The target is the bacterial small ribosomal subunit protein bS16.

Target sequence: MVSIKLARTGTKHQAHYRFVVLDRKKPTNGAVIETLGYYDPNPKEPKIEVSEERVAYWLGLGAQPTDSVRNLLKHNGIWQRFVASQVAK

Starting antibody Fv, with heavy (HC) and light (LC) chains each numbered sequentially: VH: QVQLVQSGPEVKKPGASVKVSCKASGYTFTDHDISWVRQAPGQGLEWLGWINPNLGRENYAQKFQGRVTMTTDTSTSTASMELRSLRSDDTAVYYCARIQLFGIKHVPGIVVEVLDPWGQGTLVTVSS VL: DIQMTQSPVSLSASVGDRVTITCRASQSIGLNLNWYQQKPGRAPKLLIYYFSNLHTGGPSRFSGRGSETEFSLTISSLQPEDFATYYCQQSLYSEYTFGQGTKLEIK

Predicted starting complex, target first:
């Protein structure tokens, strides 16, 4: 099963994050499958920059977002639009 | 097999600009960032920045901020780096490299960044 | 901002020797250290990531260790193809920085 998670990057004092897709069930270290976007929590208005199309693709295949990822996707509306698109099927 | 194939060598005069291209194959170009690193003759490695081909997000090393521009063309799977206001100490081999990420099994939440693979390099010579 | 200092800058050794190359970070990088091998006229090649993980296809004679600010790369029994320049690199912070390199030459 693949997951969507945050991977820390940025400087010591200004953390940034990548949204990444990886296989959580592998017994060893695993290559990240895809970088979906970035999250900058530092501004007073945190900036979320992700490919909605690629997020929807992976969610549609059953990828499991972490709680942090799901909350961010809810905050920017992508989660709600994905859920709505599944009802229309 | 993932490959990055770079444009040919360039000879430039001080004050000019150079654009180096990097064509990717063997993977989905928009899945990963492309980084640029240079190596002056007989010297070590110096990072210039990276670009994300899907979102266009850029991150430049502070030393090159204002002098470097990175772009991508997703229709040709090509990343490009332009360095302006060239000086003789910009003479170097310029590499593109894919930023690959690995999740570490024993440490939940740890994802590390590596440069893999690298292009073959493009020699840029700046001389008067 | 993080400076990486390698030692030695160069060394000569014979086939079969055990060699160790060190890398010091100017501040803690946890375990976020990579090693690259570069042969003359070639691009660098990933050898070890996250201080101790041998990249797929890499020879088992290469090992890495260390933490925080002090790291080393060890080659247990040098082979002819191991004569190259080795670079450490931190990737914890966005401005990747490399050590100045260690040139390993045949004695």
């Amino acid at each position: 099963m693949v997951s969507i998670k945050l991977a820390r990057t940025g400087t010591k004092h200004q953390a940034h994050y990548r949204f990444v897709v990886l296989d959580r069930k592998k017994p060893t270290n695993g290559a990240v499958i895809e970088t979906l976007g970035y999250y900058d929590p530092n501004p007073k208005e945190p900036k979320i920059e992700v490919s909605e199309e690629r997020v929807a693709y992976w969610l549609g295949l059953g990828a499991q977002p972490t709680d942090s990822v799901r909350n961010l996707l809810k905050h920017n509306g992508i989660w709600q639009r994905f859920v709505a698109s599944q009802v229309a099927k | 097999q993932v490959q990055l194939v770079q444009s040919g060598p360039e000879v430039k005069k001080p004050g000019a600009s150079v654009k180096v291209s990097c064509k990717a194959s063997g993977y989905t170009f928009t899945d990963h960032d492309i980084s640029w690193v240079r190596q002056a003759p007989g010297q070590g490695l110096e990072w210039l920045g990276w670009i994300n081909p899907n979102l266009g997000r850029e991150n430049y090393a502070q030393k090159f901020q204002g002098r470097v521009t990175m772009t991508t063309d997703t229709s040709t799977s090509t990343a490009s780096m332009e360095l302006r206001s060239l000086r003789s100490d910009d003479t170097a081999v310029y590499y593109c490299a894919r930023i690959q990420l690995f999740g570490i099994k024993h440490v939940p939440g740890i994802v590390v960044e590596v440069l893999d693979p690298w292009g073959q390099g493009t020699l840029v010579t700046v001389s008067s | 901002d993080i400076q990486m200092t390698q030692s030695p800058v160069s060394l000569s050794a014979s086939v079969g020797d055990r060699v160790t190359i060190t890398c010091r970070a100017s501040q803690s990088i946890g375990l976020n250290l990579n090693w690259y091998q570069q042969k003359p006229g070639r691009a660098p090649k990933l050898l070890i990531y996250y201080f101790s993980n041998l990249h797929t296809g890499g020879p088992s004679r290469f090992s890495g260790r260390g933490s925080e600010t002090e790291f080393s790369l060890t080659i247990s029994s040098l082979q002819p193809e191991d004569f190259a320049t080795y670079y450490c690199q931190q990737s914890l912070y966005s401005e990747y920085t490399f050590g100045q390199g260690t040139k390993l030459e045949i004695k």

All structures and binding effects here are computed predictions, and experiments might show something different.

Trial 1 combines HC N54S, HC E113D and LC Y93E, and is predicted to bind worse than the starting design, which remains the reference. Originally, HC Glu113 forms a salt bridge with target Arg18 and a hydrogen bond with Thr9, LC Tyr93 rests against target Thr11 and Lys12, and HC Asn54 is peripheral. The variant cannot be placed reliably, so its contacts are unknown, but a shorter acid may reach Arg18 poorly.

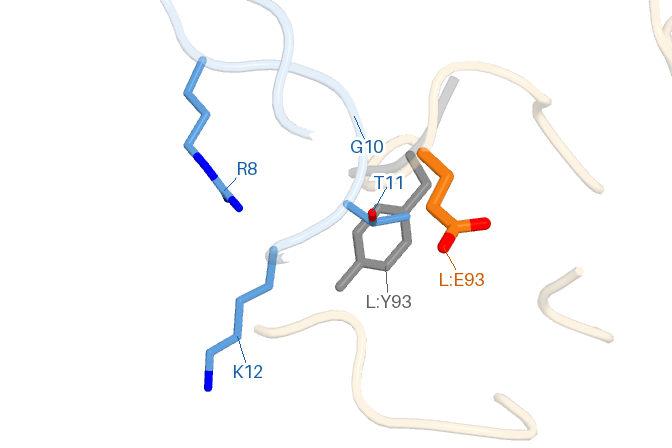
LC Y93E near target Arg8, Gly10, Thr11 and Lys12, with the old side chain gray, the new one orange and target residues blue. Here and below, any dashes link polar atoms that lie close in one sampled model; the description keeps to bonds found in a majority of the models.

Trial 2 makes HC R57K, Q100E and V111I, and predicted binding is much weaker. In the reference, HC Arg57 lies against target Tyr38 and pairs with Glu49, HC Val111 meets target Ala7, and HC Gln100 grazes target Ala31 and Val32. The substitutions look conservative, and without a dependable model of the complex none can be singled out.

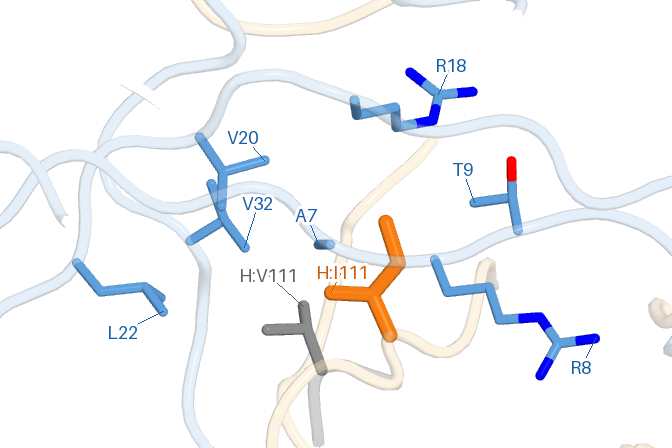
HC V111I near target Ala7, Arg8, Thr9 and Arg18.

Trial 3, with HC Q100E, L101M and P108I, underperforms heavily in silico. HC Leu101 normally nestles against target Arg18 and Val32, while HC Pro108 has no lasting contact. The new arrangement is uncertain. Q100E recurs from trial 2, so a charge beside nonpolar target Ala31 and Val32 is a plausible but unproven cost.

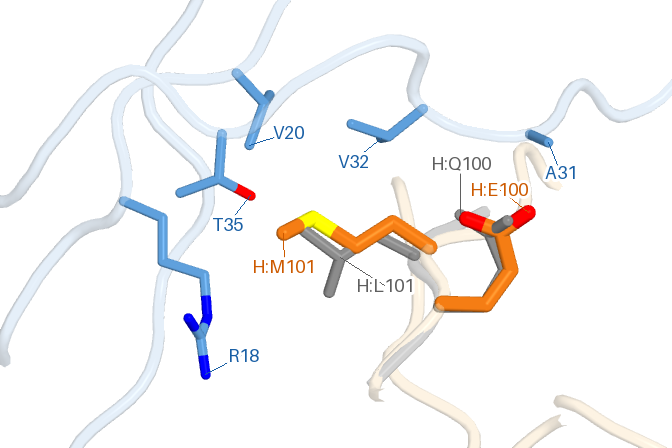
HC L101M and Q100E overlaid on the reference pose, near target Arg18, Ala31 and Val32.

Trial 4 introduces HC I99L, HC G103W and LC L92W, which together are predicted to strengthen binding. HC Trp103 keeps glycine's backbone hydrogen bond to target Gly30 and adds packing against Gly30 and Leu22. LC Trp92 leans on target Arg8 and bonds to the backbone of Gly10, which leucine only brushed. HC position 99 stays marginal, while HC Arg57 gains a salt bridge to target Asp40. Extra buried surface may explain the gain, and all three substitutions enter the reference.

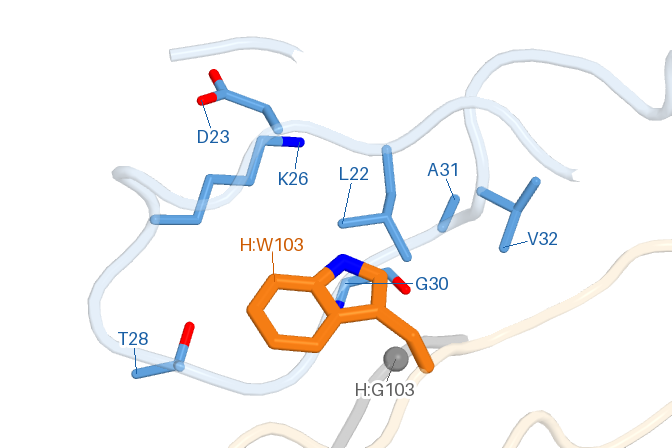
HC G103W near target Leu22, Lys26, Thr28 and Gly30.

Trial 5 places aspartates through HC N52D, L101D and E113D, and is predicted to bind far worse. The replaced residues hold target Tyr38, Arg18, Val32 and Thr9, and no trustworthy pose emerges. A nearby arginine need not make an acid welcome: HC Asp101 would put charge where leucine supplied nonpolar packing.

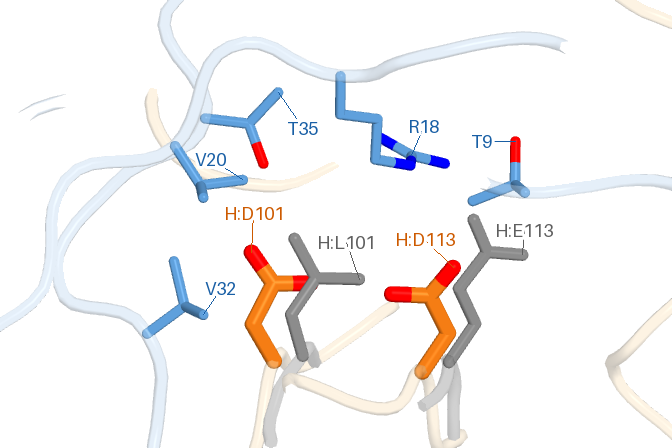
HC L101D and E113D overlaid on the reference pose, near target Thr9, Arg18 and Val32.

Trial 6 tests HC N52S alone, and predicted binding is far weaker. HC Asn52 both hydrogen-bonds to target Tyr38 and packs against it. Serine's placement is unresolved, but it is probably too short to do both jobs.

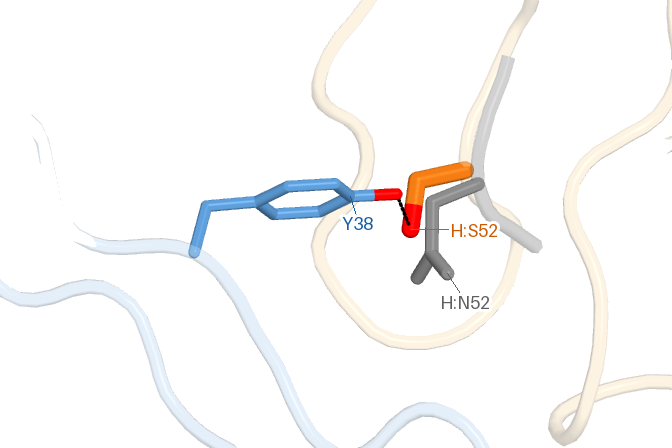
HC N52S beside target Tyr38.

Trial 7 brings HC R57T, F102I and E113K, and greatly underperforms in silico. It removes the charges that pair with target Asp40, Glu49 and Arg18, along with the ring covering Gly30 and Ala31. The new contacts are undetermined, though HC Lys113 would be expected to repel target Arg18.

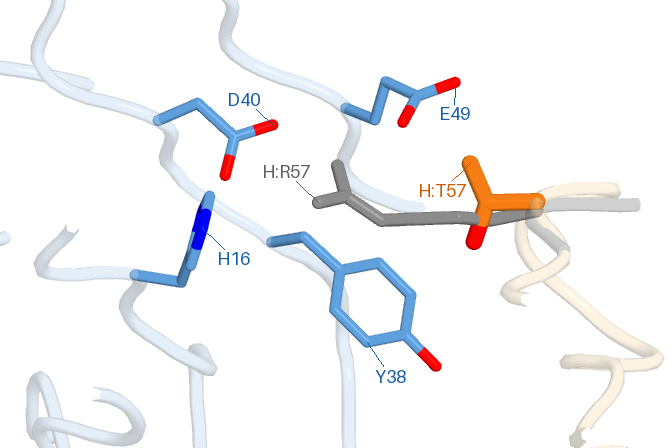
HC R57T overlaid on the reference pose, near target Tyr38, Asp40 and Glu49.

In trial 8, the single substitution HC E113H is predicted to weaken binding sharply. Histidine hydrogen-bonds to target Arg18, but glutamate's salt bridge and its packing against target Thr9 disappear. This suggests that a hydrogen bond cannot stand in for the charge pair.

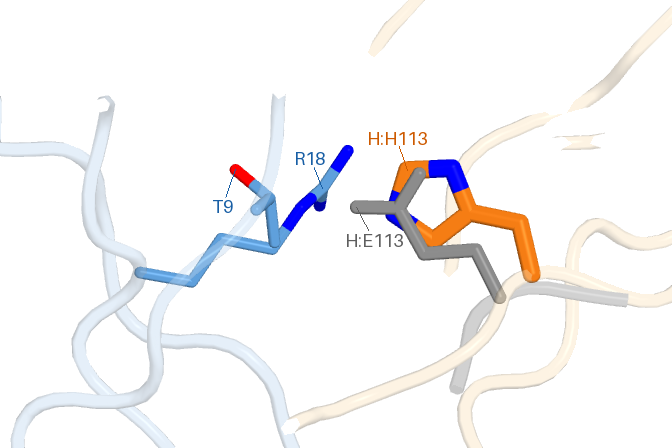
HC E113H beside target Thr9 and Arg18.

Trial 9 joins HC L55Y, HC R57T and LC N53H, and the variant is predicted to bind much worse. In the reference, HC Leu55 fits among target Tyr38, Glu49, Val50 and Ser51, and LC Asn53 hydrogen-bonds to target Asn29. Crowding by tyrosine or losing the HC Arg57 salt bridges could matter, but the modelled complex is too uncertain to tell.

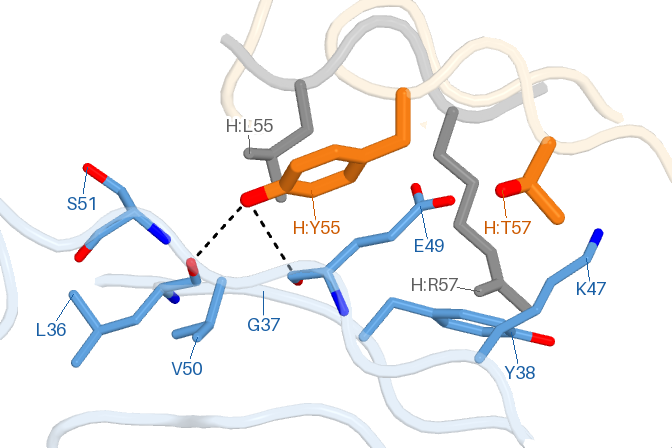
HC L55Y and R57T near target Tyr38, Glu49, Val50 and Ser51.

Trial 10 makes only HC D31S, and predicted binding is far stronger. Aspartate sat close to target Glu34, negative beside negative. Serine keeps the packing there and the backbone hydrogen bond to target Thr35, so relief of repulsion is the likely benefit. Elsewhere, HC Gly109 and Ile110 engage target Arg8, while HC Ile104 and Lys105 give up some contacts. This design becomes the reference.

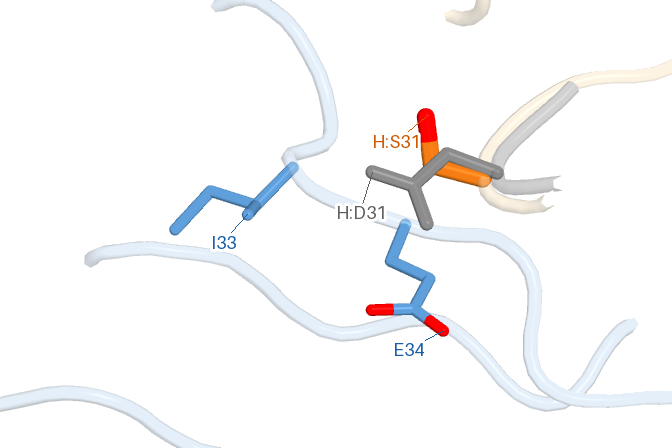
HC D31S beside target Ile33 and Glu34.

With HC F102Y, trial 11 leaves predicted binding essentially unchanged. Either ring covers target Gly30 and Ala31, and the hydroxyl appears to add nothing. The reference keeps phenylalanine.

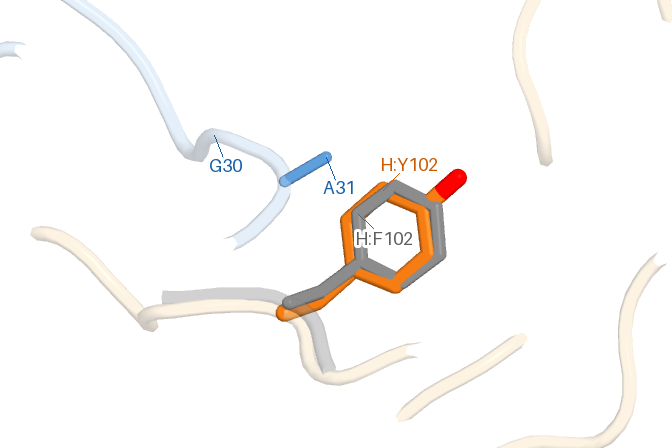
HC F102Y beside target Gly30 and Ala31.

Trial 12 carries HC H32R, HC L99R and LC Y49H, and underperforms by a wide margin in silico. The original residues only skim the target, at Val32 and Ile33, Arg18, and Asn29 respectively, so lost contacts explain little. The variant has no reliable pose, although HC Arg99 might bring unwelcome bulk and positive charge near target Arg18.

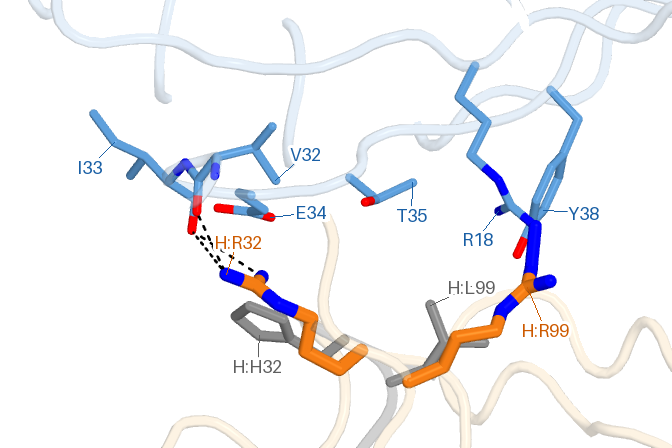
HC H32R and L99R near target Arg18, Val32, Ile33 and Glu34.

Trial 13 installs tyrosines through HC D33Y, N52Y and E113Y, and is predicted to bind far worse. HC Asp33 ordinarily pairs with target Arg18, as HC Glu113 does, and joins HC Asn52 in hydrogen-bonding to target Tyr38. Where the rings settle is unclear, but bulky neutral groups seem unlikely to preserve this network.

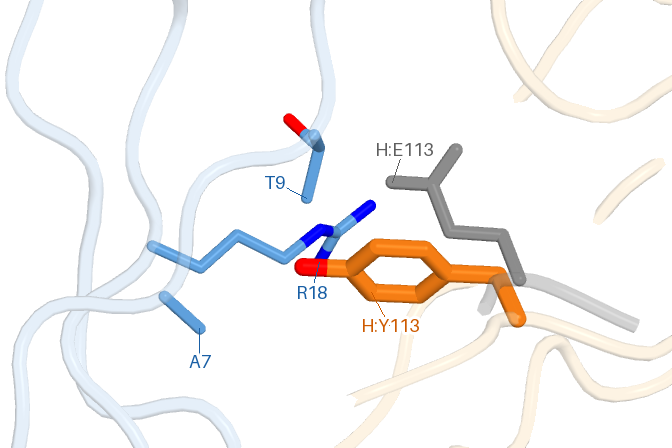
HC E113Y overlaid on the reference pose, near target Ala7, Thr9 and Arg18.

Trial 14 combines HC L101I, HC W103P and LC L31K, and outperforms the reference in silico. HC Ile101 retains leucine's contacts with target Arg18 and Val32. HC Pro103 sits against target Leu22 and Pro27, giving up the backbone bond to Gly30, and LC position 31 still makes no stable contact. Hydrogen bonds to target Asn29 vanish, while HC Val111 and LC Trp92 gain backbone bonds to target Arg8 and Gly10 respectively. Proline may favor a better-fitting loop shape, though its effect is not isolated. All three substitutions pass into the reference.

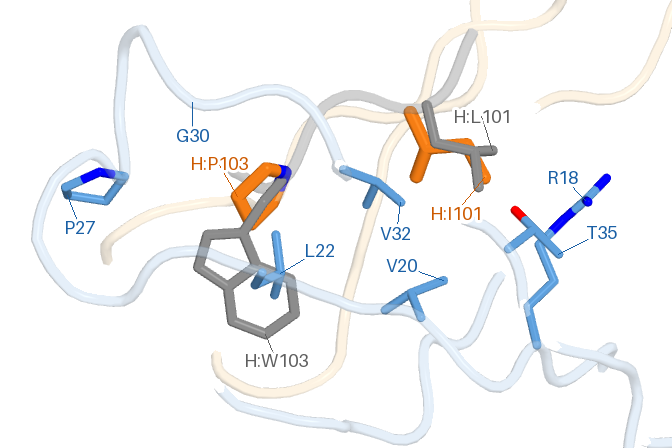
HC L101I and W103P near target Arg18, Leu22, Pro27 and Val32.

Trial 15 applies HC W50S, HC I101V and LC T56R, and predicted binding is weaker. HC Val101 preserves isoleucine's contacts, and LC Arg56 loses only a glancing touch on target Asn29. HC Ser50, however, no longer reaches target Tyr38, making the missing tryptophan ring the likeliest cause.

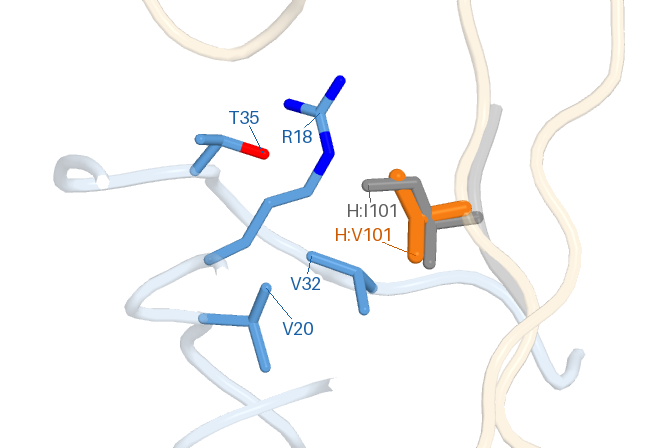
HC I101V near target Arg18, Val20, Val32 and Thr35.

In trial 16, HC D33E, F102I and E113N are predicted to weaken binding greatly. HC Glu33 maintains aspartate's bonds to target Arg18 and Tyr38. HC Ile102 scarcely reaches target Ala31, where phenylalanine packed, and HC Asn113 loses the salt bridge to target Arg18. Given trial 8, that lost charge probably contributes.

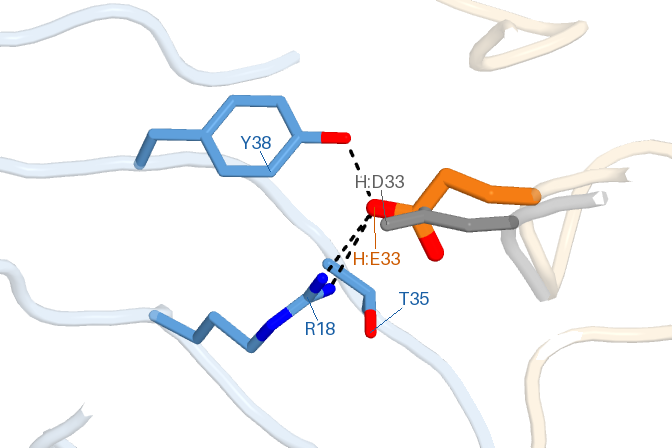
HC D33E near target Arg18, Thr35 and Tyr38.

Trial 17 makes HC N52K, HC N54Y and LC Y93I, and is predicted to bind much worse. HC Lys52 loses asparagine's hold on target Tyr38 and puts positive charge near Arg18. HC Tyr54 trades a hydrogen bond to target Ser51 for one to Arg18 and packs along Thr35 to Gly37, while LC Ile93 loses tyrosine's contact with target Gln14. HC Asp33, Trp50 and Arg57 also let go of target Tyr38, a loss the new contacts apparently cannot repay.

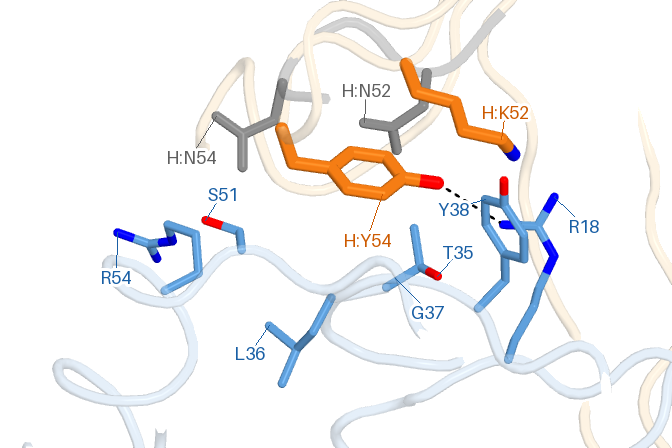
HC N54Y and N52K near target Arg18, Thr35, Tyr38 and Ser51.

The best design overall comes from trial 14 and is predicted to bind far better than the start. It carries HC D31S, I99L, L101I and G103P with LC L31K and L92W.

Final sequence: VH: QVQLVQSGPEVKKPGASVKVSCKASGYTFTSHDISWVRQAPGQGLEWLGWINPNLGRENYAQKFQGRVTMTTDTSTSTASMELRSLRSDDTAVYYCARLQIFPIKHVPGIVVEVLDPWGQGTLVTVSS VL: DIQMTQSPVSLSASVGDRVTITCRASQSIGKNLNWYQQKPGRAPKLLIYYFSNLHTGGPSRFSGRGSETEFSLTISSLQPEDFATYYCQQSWYSEYTFGQGTKLEIK

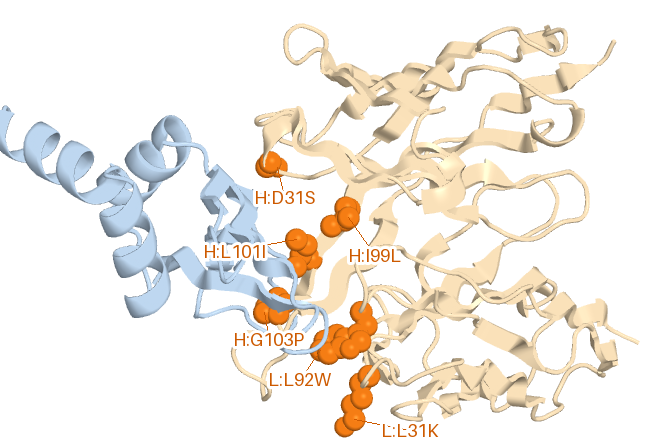
The final complex, with the target pale blue, the binder pale orange and side chains that differ from the start as orange spheres.

The predictions favor a binder built around target Arg18 and Tyr38. Arg18 is best met by HC Asp33 and Glu113, with a branched nonpolar residue at HC 101 alongside. Tyr38 suits the amide of HC Asn52, surrounded by HC Trp50, Leu55 and Arg57, the last also pairing with target Glu49. Near target Glu34, small, neutral serine is preferred at HC 31. Single substitutions support the choices at HC 31, 52 and 113, and show that phenylalanine or tyrosine serves at HC 102.

Less directly, the predictions favor nonpolar packing from HC 103 onto target Leu22, tryptophan at LC 92, and backbone hydrogen bonds to target Arg8 and Gly10. They disfavor an acid beside target Glu34, positive charge near Arg18, replacing HC Glu113, and shrinking the side chains that surround target Tyr38.